# Side-chain swaps in a minibinder for dephospho-CoA kinase

The target was dephospho-CoA kinase from Bacteroidota.

Target sequence: MIKIGLTGNLGSGKSTVAKVFETFGFRILDADAMAKQLYLIPDIRKQVESLLHVSIVKADNTINYQIIADYYFNKPGIYSALNKILYPELQKNIEAEITAQKDNVIVEAAMLYEINMQPLFDYVITVSTPMEERMQRVYKRNGSSREQFMEREKLQSPAEWKETQADFIVRNDERSSVIAQVNNIIKSLK

Starting binder: HETDEERRARLRVRLSDELSFALRQQHVAERKRQGKPVTPKAVSGFYDAIAEPVRAFVARLVQ

This is the structural model for those sequences.
């Protein structure tokens, strides 16, 4: 069983690359979605509410992700403290999910390098897309301004640095085929 | 400041991937009808086999 970590900075199009790996029989695990599920765990919720000093649950008993995001981006120290609460449990859950798999696995993780997930994987792949193109994609998707894009981008390690660290780079800029690049990577794996 | 030709070139790449992805679904169905396994090697071989025909078709389709 091969374990691959797939990352990329905001707007790079990781999911497009993951879908191509899925055609080769890879099981796709979405670490970002798994992280959101952690807030449903009572002990995690209690720690987060203690940190933020507000309830994170709406009247309908669902998680208020917007209020968490507001504190994350606007209050000093919240980013680091939330990471310390969430990421040990996230890593444990990802390891459990990988161990349960029979198939080769791709784990999509936007913050793969920022939370040092590299040891979980046999290979790390970064999706590379020029910043201007990433900005345009994010604007088309949700109307984010350049300023909003840059605020989120600065929470990630530089994309160029990730390209020096990853085992493989997949360019998702429509200048070369993503399928061809993934096919070549598949051929090179042990 | 993207030229018209640069835009068409990017469209050709995108359409080639979309077509190859769709053709993969037909390939899986055909192998199942033949009782053959759908393995990473078989998928890789399929993508290799269709690469030039798909490129050539899309080149004619996009001016």
């Amino acid at each position: 069983m091969i374990k691959i970590g797939l990352t990329g900075n905001l707007g790079s199009g990781k999911s497009t690359v993951a879908k191509v790996f899925e055609t080769f029989g890879f099981r796709i695990l979405d670490a970002d979605a798994m992280a959101k599920q952690l807030y449903l765990i009572p002990d995690i919720r209690k720690q987060v509410e203690s940190l933020l000093h507000v309830s994170i649950v709406k009247a309908d008993n669902t998680i208020n992700y917007q209020i968490i995001a507001d504190y994350y981006f606007n209050k000093p120290g919240i980013y680091s403290a939330l990471n310390k609460i969430l990421y040990p449990e996230l890593q444990k859950n990802i390891e459990a999910e990988i161990t349960a798999q029979k198939d080769n696995v791709i784990v999509e993780a936007a913050m793969l390098y920022e939370i040092n997930m590299q040891p979980l994987f046999d290979y790390v792949i970064t999706v590379s897309t020029p910043m201007e193109e990433r900005m345009q994609r994010v604007y088309k998707r949700n109307g984010s301004s350049r300023e909003q894009f840059m605020e989120r981008e600065k929470l990630q390690s530089p994309a160029e640095w990730k390209e020096t660290q990853a085992d493989f780079i997949v360019r998702n800029d429509e200048r070369s085929s993503v399928i061809a690049q993934v096919n070549n990577i598949i051929k090179s794996l042990k | 400041h993207e030229t018209d030709e640069e835009r068409r070139a990017r469209l050709r790449v995108r359409l080639s991937d979309e077509l190859s992805f769709a053709l993969r679904q037909q390939h899986v169905a055909e192998r199942k009808r033949q009782g053959k396994p759908v393995t990473p090697k078989a998928v890789s071989g399929f993508y290799d086999a269709i690469a030039e025909p798909v490129r050539a078709f899309v080149a004619r389709l996009v001016q």

All structures and binding effects described here were computed rather than measured.

## The binder's first helix

The first mutant changed binder His27 to Phe, in helix 1, and predicted affinity rose sharply. Neither side chain kept a steady contact with the target, so the contacts did not explain the gain. An effect on the binder's own packing was one possibility. This mutant became the running best.

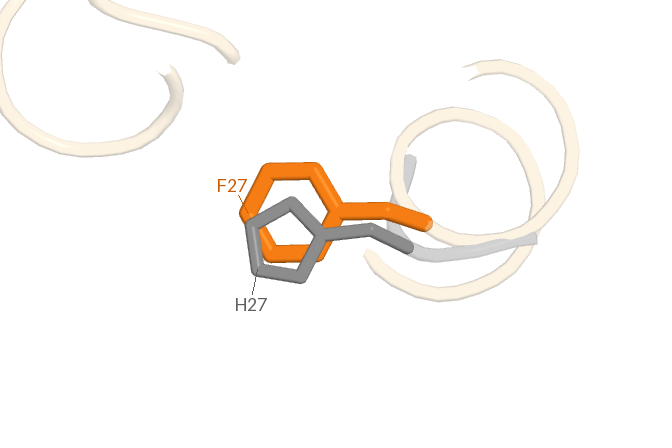
His27 to Phe, with the old side chain gray and the new one orange; target residues, blue in these close-ups, are too distant to be drawn here. In every panel, a dashed line is a polar contact in that particular model; the discussion ignores those that don't recur across predictions.

Swapping binder Val13 to Leu, also in helix 1, scored far below the running best. Valine lay against the target loop residues Glu174, Arg175 and Ser176. Leucine kept these and reached Ser177, but binder Arg14 stopped packing against Glu174. The longer side chain may have disturbed the helix's fit along the loop.

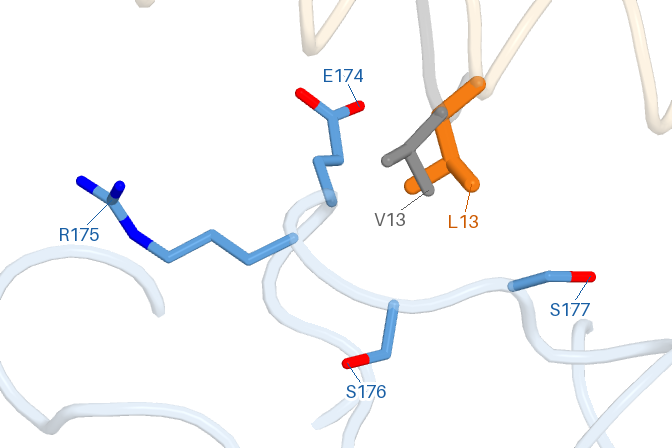
Val13 to Leu beside target Glu174, Arg175, Ser176 and Ser177.

## The second helix, from target Thr23 to Lys187

With binder Tyr47 changed to Phe, predicted affinity fell steeply. The ring still rested on target Phe24 and Ile179, but removing the hydroxyl removed a hydrogen bond to target Thr23, a residue that binder Val43 also let go of. In this design, the hydroxyl apparently helped position helix 2.

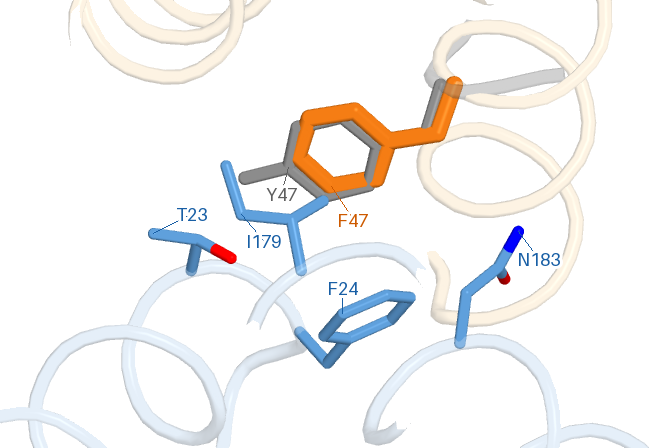
Tyr47 to Phe near target Thr23, Phe24, Ile179 and Asn183.

The mutant carrying binder Val43 to Asn scored far below the running best. Asparagine kept valine's contacts with target Thr23 and Phe24 and added a hydrogen bond to the Thr23 backbone. Binder Phe21 and Arg24 gained contacts too, while Tyr47 lost its bond to Thr23. The cost of burying a polar amide beside an aromatic ring may have outweighed the additions.

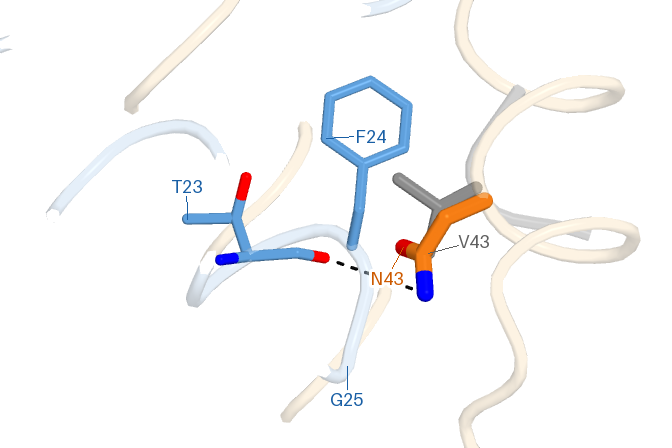
Val43 to Asn with target Thr23, Phe24 and Gly25.

Binder Tyr47 to Arg brought a large fall in predicted affinity. The complex could not be modelled reliably, so the new contacts were unknown. A flexible, charged side chain was plausibly a poor substitute for a ring lying on target Phe24 and Ile179.

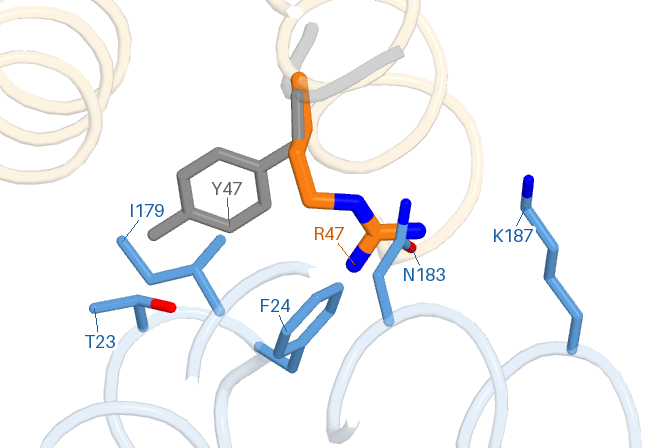
Tyr47 to Arg, with the mutant laid onto the earlier design's pose, near target Thr23, Phe24, Ile179, Asn183 and Lys187.

Changing binder Asp48 to Thr left predicted affinity about level. Aspartate had a hydrogen bond to target Asn183 and a salt bridge to Lys187. Threonine hydrogen-bonded to both, although binder Val43 slipped off target Thr23. A neutral polar group seemed an adequate replacement for the charge, and the running best kept Asp48.

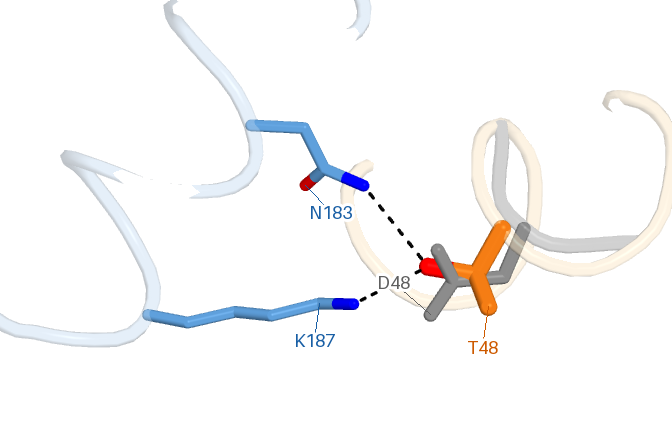
Asp48 to Thr facing target Asn183 and Lys187.

## The Glu174 edge and the face around Ile179

Binder Ala9 to Asp, in helix 1, scored about the same as the running best. Both residues only grazed target Glu174, so the added negative charge was probably too peripheral for repulsion to matter. Alanine stayed.

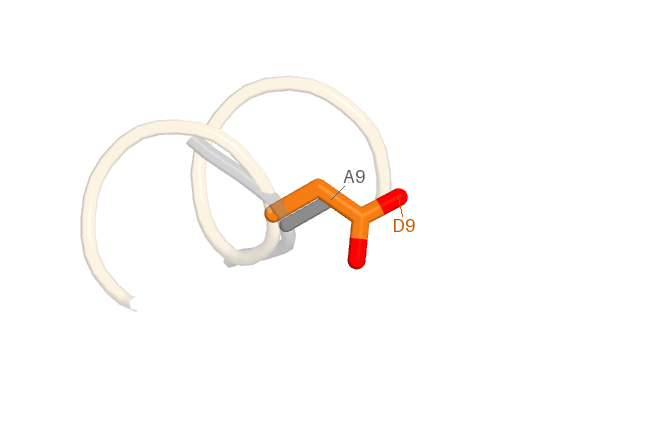
Ala9 to Asp, with no target residue near enough to be drawn.

When binder Tyr47 was swapped to Val, predicted affinity fell a long way. Valine touched target Phe24, Ile179 and Asn183 but could not hydrogen-bond to Thr23. Binder Phe21 picked up target Lys19, and binder Arg24 bonded to Thr23 and packed against Ile179. These additions apparently could not replace tyrosine's reach and polar tip.

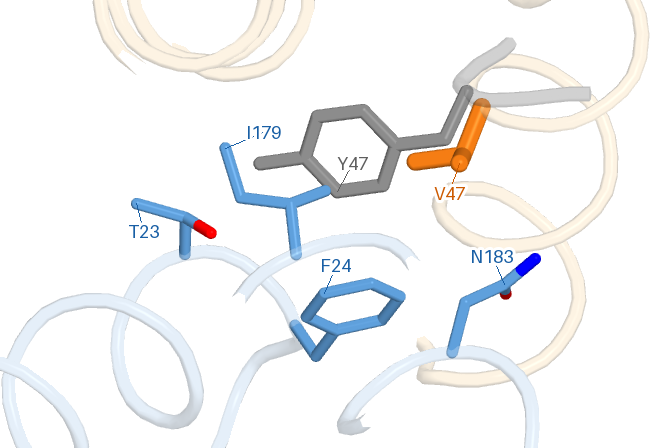
Tyr47 to Val among target Thr23, Phe24, Ile179 and Asn183.

The swap of binder Phe21 to Leu, in helix 1, scored above the running best. Phenylalanine had leaned on target Thr23, whereas leucine packed against Ile179. Pairing two branched hydrocarbon side chains may have given a better hydrophobic fit. Leu21 joined Phe27 in the new running best.

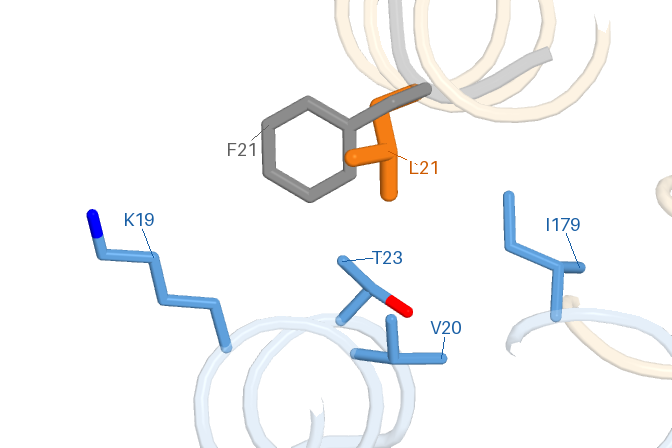
Phe21 to Leu near target Lys19, Val20, Thr23 and Ile179.

Predicted affinity fell heavily with binder Ser44 to His, in helix 2. Serine made a hydrogen bond to target Asn183. Histidine kept such a bond and also pressed against Phe24, Asn183, Ile186 and Lys187. More contact was no benefit here, perhaps because the ring crowded a space suited to a small residue.

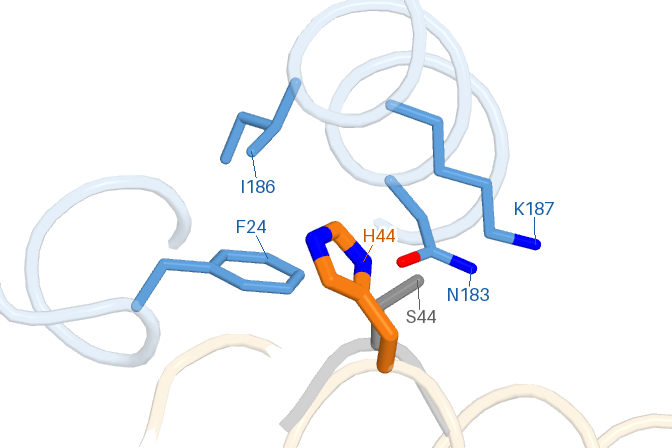
Ser44 to His against target Phe24, Asn183, Ile186 and Lys187.

Binder Tyr47 to Thr scored far below the running best. Threonine touched only target Asn183, giving up tyrosine's contacts with Thr23, Phe24 and Ile179. Binder Leu21 also left Ile179, while binder Arg24 traded packing on Thr23 for hydrogen bonds to it and to the Val20 backbone. A hydroxyl on so short a side chain evidently could not stand in for tyrosine.

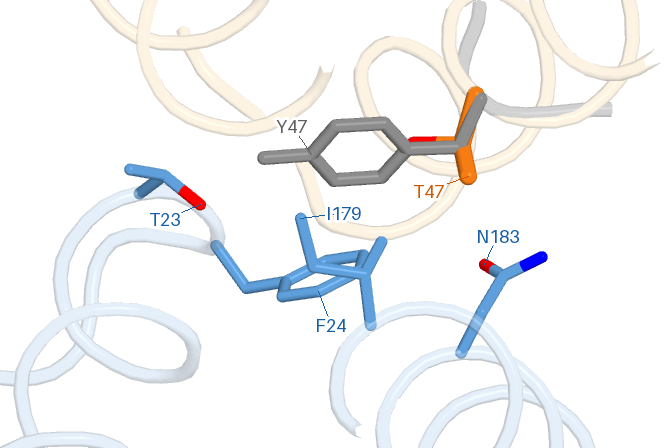
Tyr47 to Thr with target Thr23, Phe24, Ile179 and Asn183.

Replacing binder Arg24 with Met, in helix 1, made predicted affinity rise. Arginine had packed only against target Thr23, while methionine also covered Phe24 and Ile179, and binder Leu21 gained target Val20 and Thr23. A flexible, uncharged chain probably suited this largely nonpolar patch. Binder Tyr47 gained target Ala180 but lost Phe24 and its hydrogen bond to Thr23, so that bond was not essential in every setting. Met24 was carried into the running best.

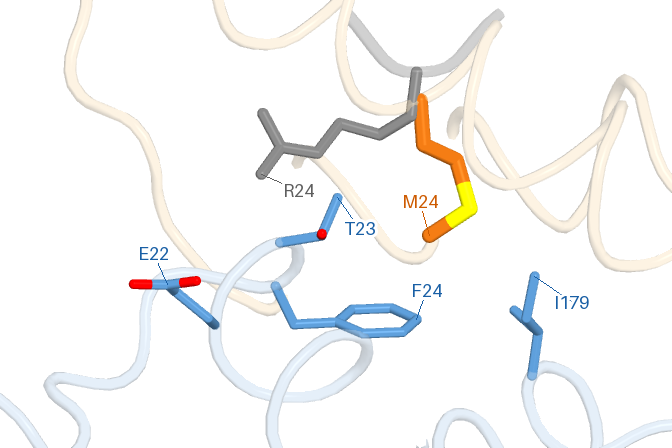
Arg24 to Met beside target Glu22, Thr23, Phe24 and Ile179.

## Target Ser177 and the rim of the nonpolar patch

The mutant with binder Asp17 changed to His scored roughly level with the running best. Aspartate, in helix 1, packed against target Ser177 and Ile179 and hydrogen-bonded to Ser177 and the Val178 backbone, where a target helix begins. Histidine kept only the Ile179 contact, and binder Val13, Arg14 and Leu21 also lost some packing. The contacts did not explain why this cost so little. Asp17 was retained.

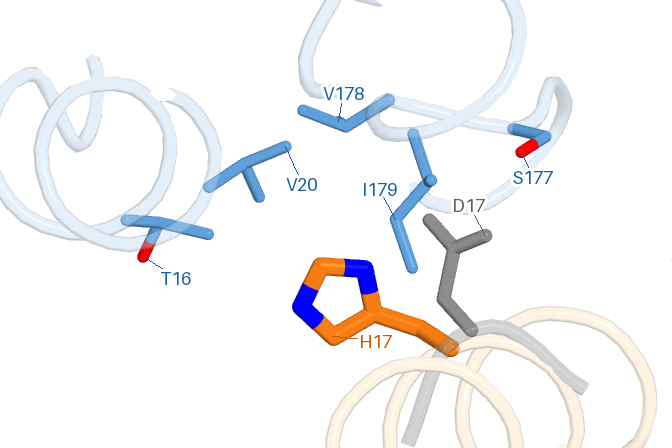
Asp17 to His near target Ser177, Val178 and Ile179.

Binder Asp17 to Arg sent predicted affinity far down. Arginine likewise touched only target Ile179. Binder Val13 and Arg14 lost packing on the Glu174 loop, while binder Pro40 gained target Phe26. Since histidine had shed the same hydrogen bonds at little cost, arginine's length or positive charge was the likelier cause. The start of a helix, with its exposed backbone NH groups, generally disfavors positive charge.

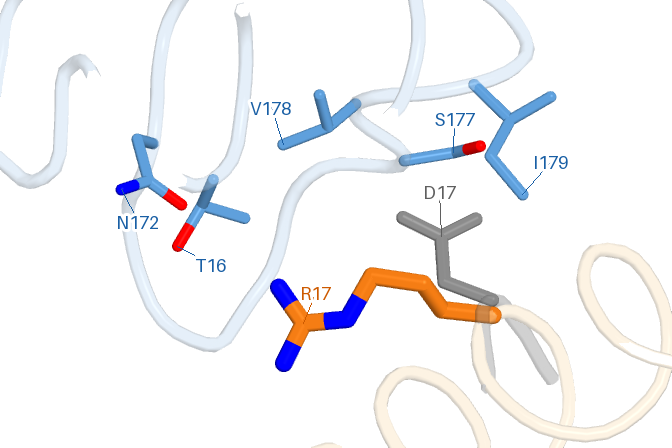
Asp17 to Arg beside target Asn172, Ser177, Val178 and Ile179.

Predicted affinity hardly moved for binder Pro40 to Met, in helix 2. Proline only brushed the target, whereas methionine packed against its Ile2, Phe26 and Ile186. Binder Val43 regained target Thr23, but Leu21 lost Thr23 and Ile179, so the gains and losses may have cancelled. The running best kept proline.

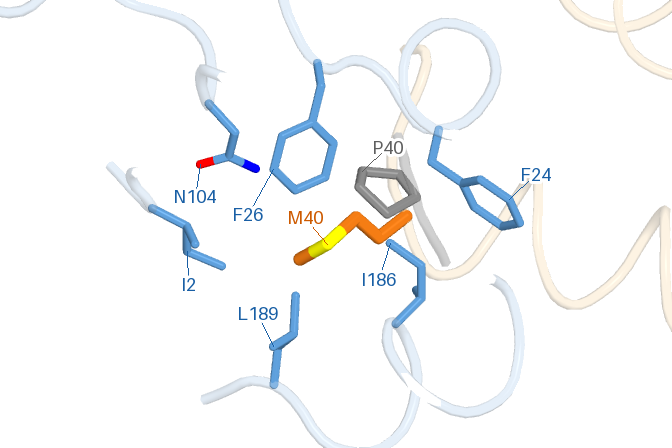
Pro40 to Met near target Ile2, Phe24, Phe26 and Ile186.

Swapping binder Leu21 to Tyr scored on a par with the running best. Leucine packed against target Val20, Thr23 and Ile179, while tyrosine only skimmed these and Lys19. The looser contact did not account for the level result, which cautioned against reading the earlier gain from leucine as a rule against aromatic rings. Leu21 remained.

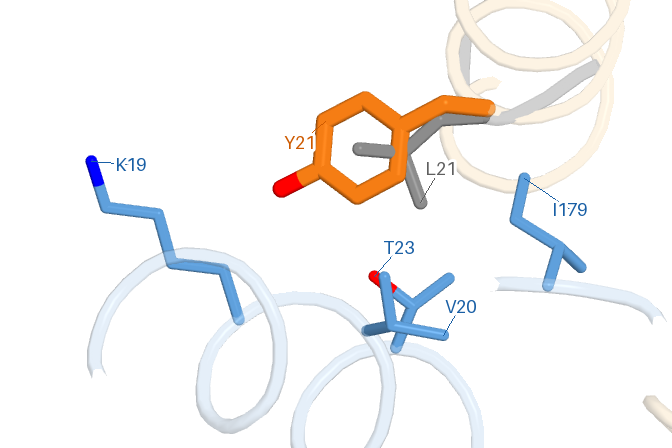
Leu21 to Tyr near target Lys19, Val20, Thr23 and Ile179.

## The whole interface

The best design overall combined Phe21 to Leu, Arg24 to Met and His27 to Phe. It scored far above the starting binder, and its interface was predicted with confidence.

Final binder: HETDEERRARLRVRLSDELSLALMQQFVAERKRQGKPVTPKAVSGFYDAIAEPVRAFVARLVQ

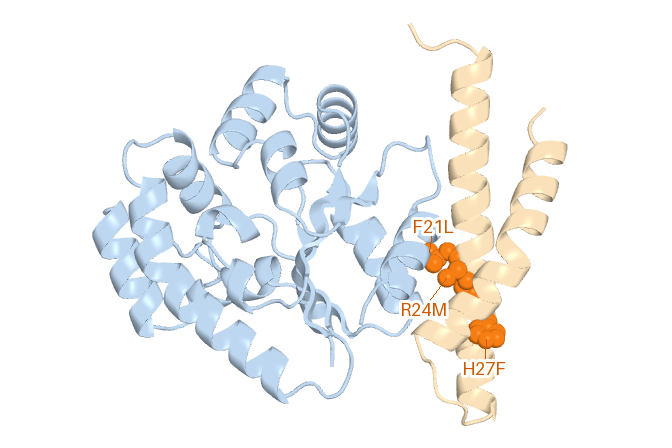
The final complex, with the target pale blue, the binder pale orange and the side chains that differ from the start as orange spheres.

The predictions favored nonpolar cover for target Val20, Thr23, Phe24 and Ile179, supplied by binder Leu21, Met24 and Val43, although Tyr was also tolerated at 21. Position 47 favored tyrosine, which finally lay against target Ile179, Ala180 and Asn183. Its replacements all scored far lower, though all were tested before Met24 arrived. Phe was favored over His at 27 without any steady target contact.

Polar partners lined the edges of that patch. Binder Arg10 and Arg14, never varied, formed salt bridges with target Glu174, with the compact Val13 against the same loop. Binder Asp17 bonded to target Ser177 and Val178, and His was tolerated in its place. Target Asn183 and Lys187 were well served by a small Ser at binder position 44 and either Asp or Thr at 48. Positions 9 and 40 were indifferent to the swaps tried.

The predictions argued against extra bulk at binder positions 13 and 44, arginine at 17, a polar amide at 43, and Phe, Arg, Val or Thr at 47. Added contacts alone were a poor guide, since several mutants gained them while predicted affinity fell.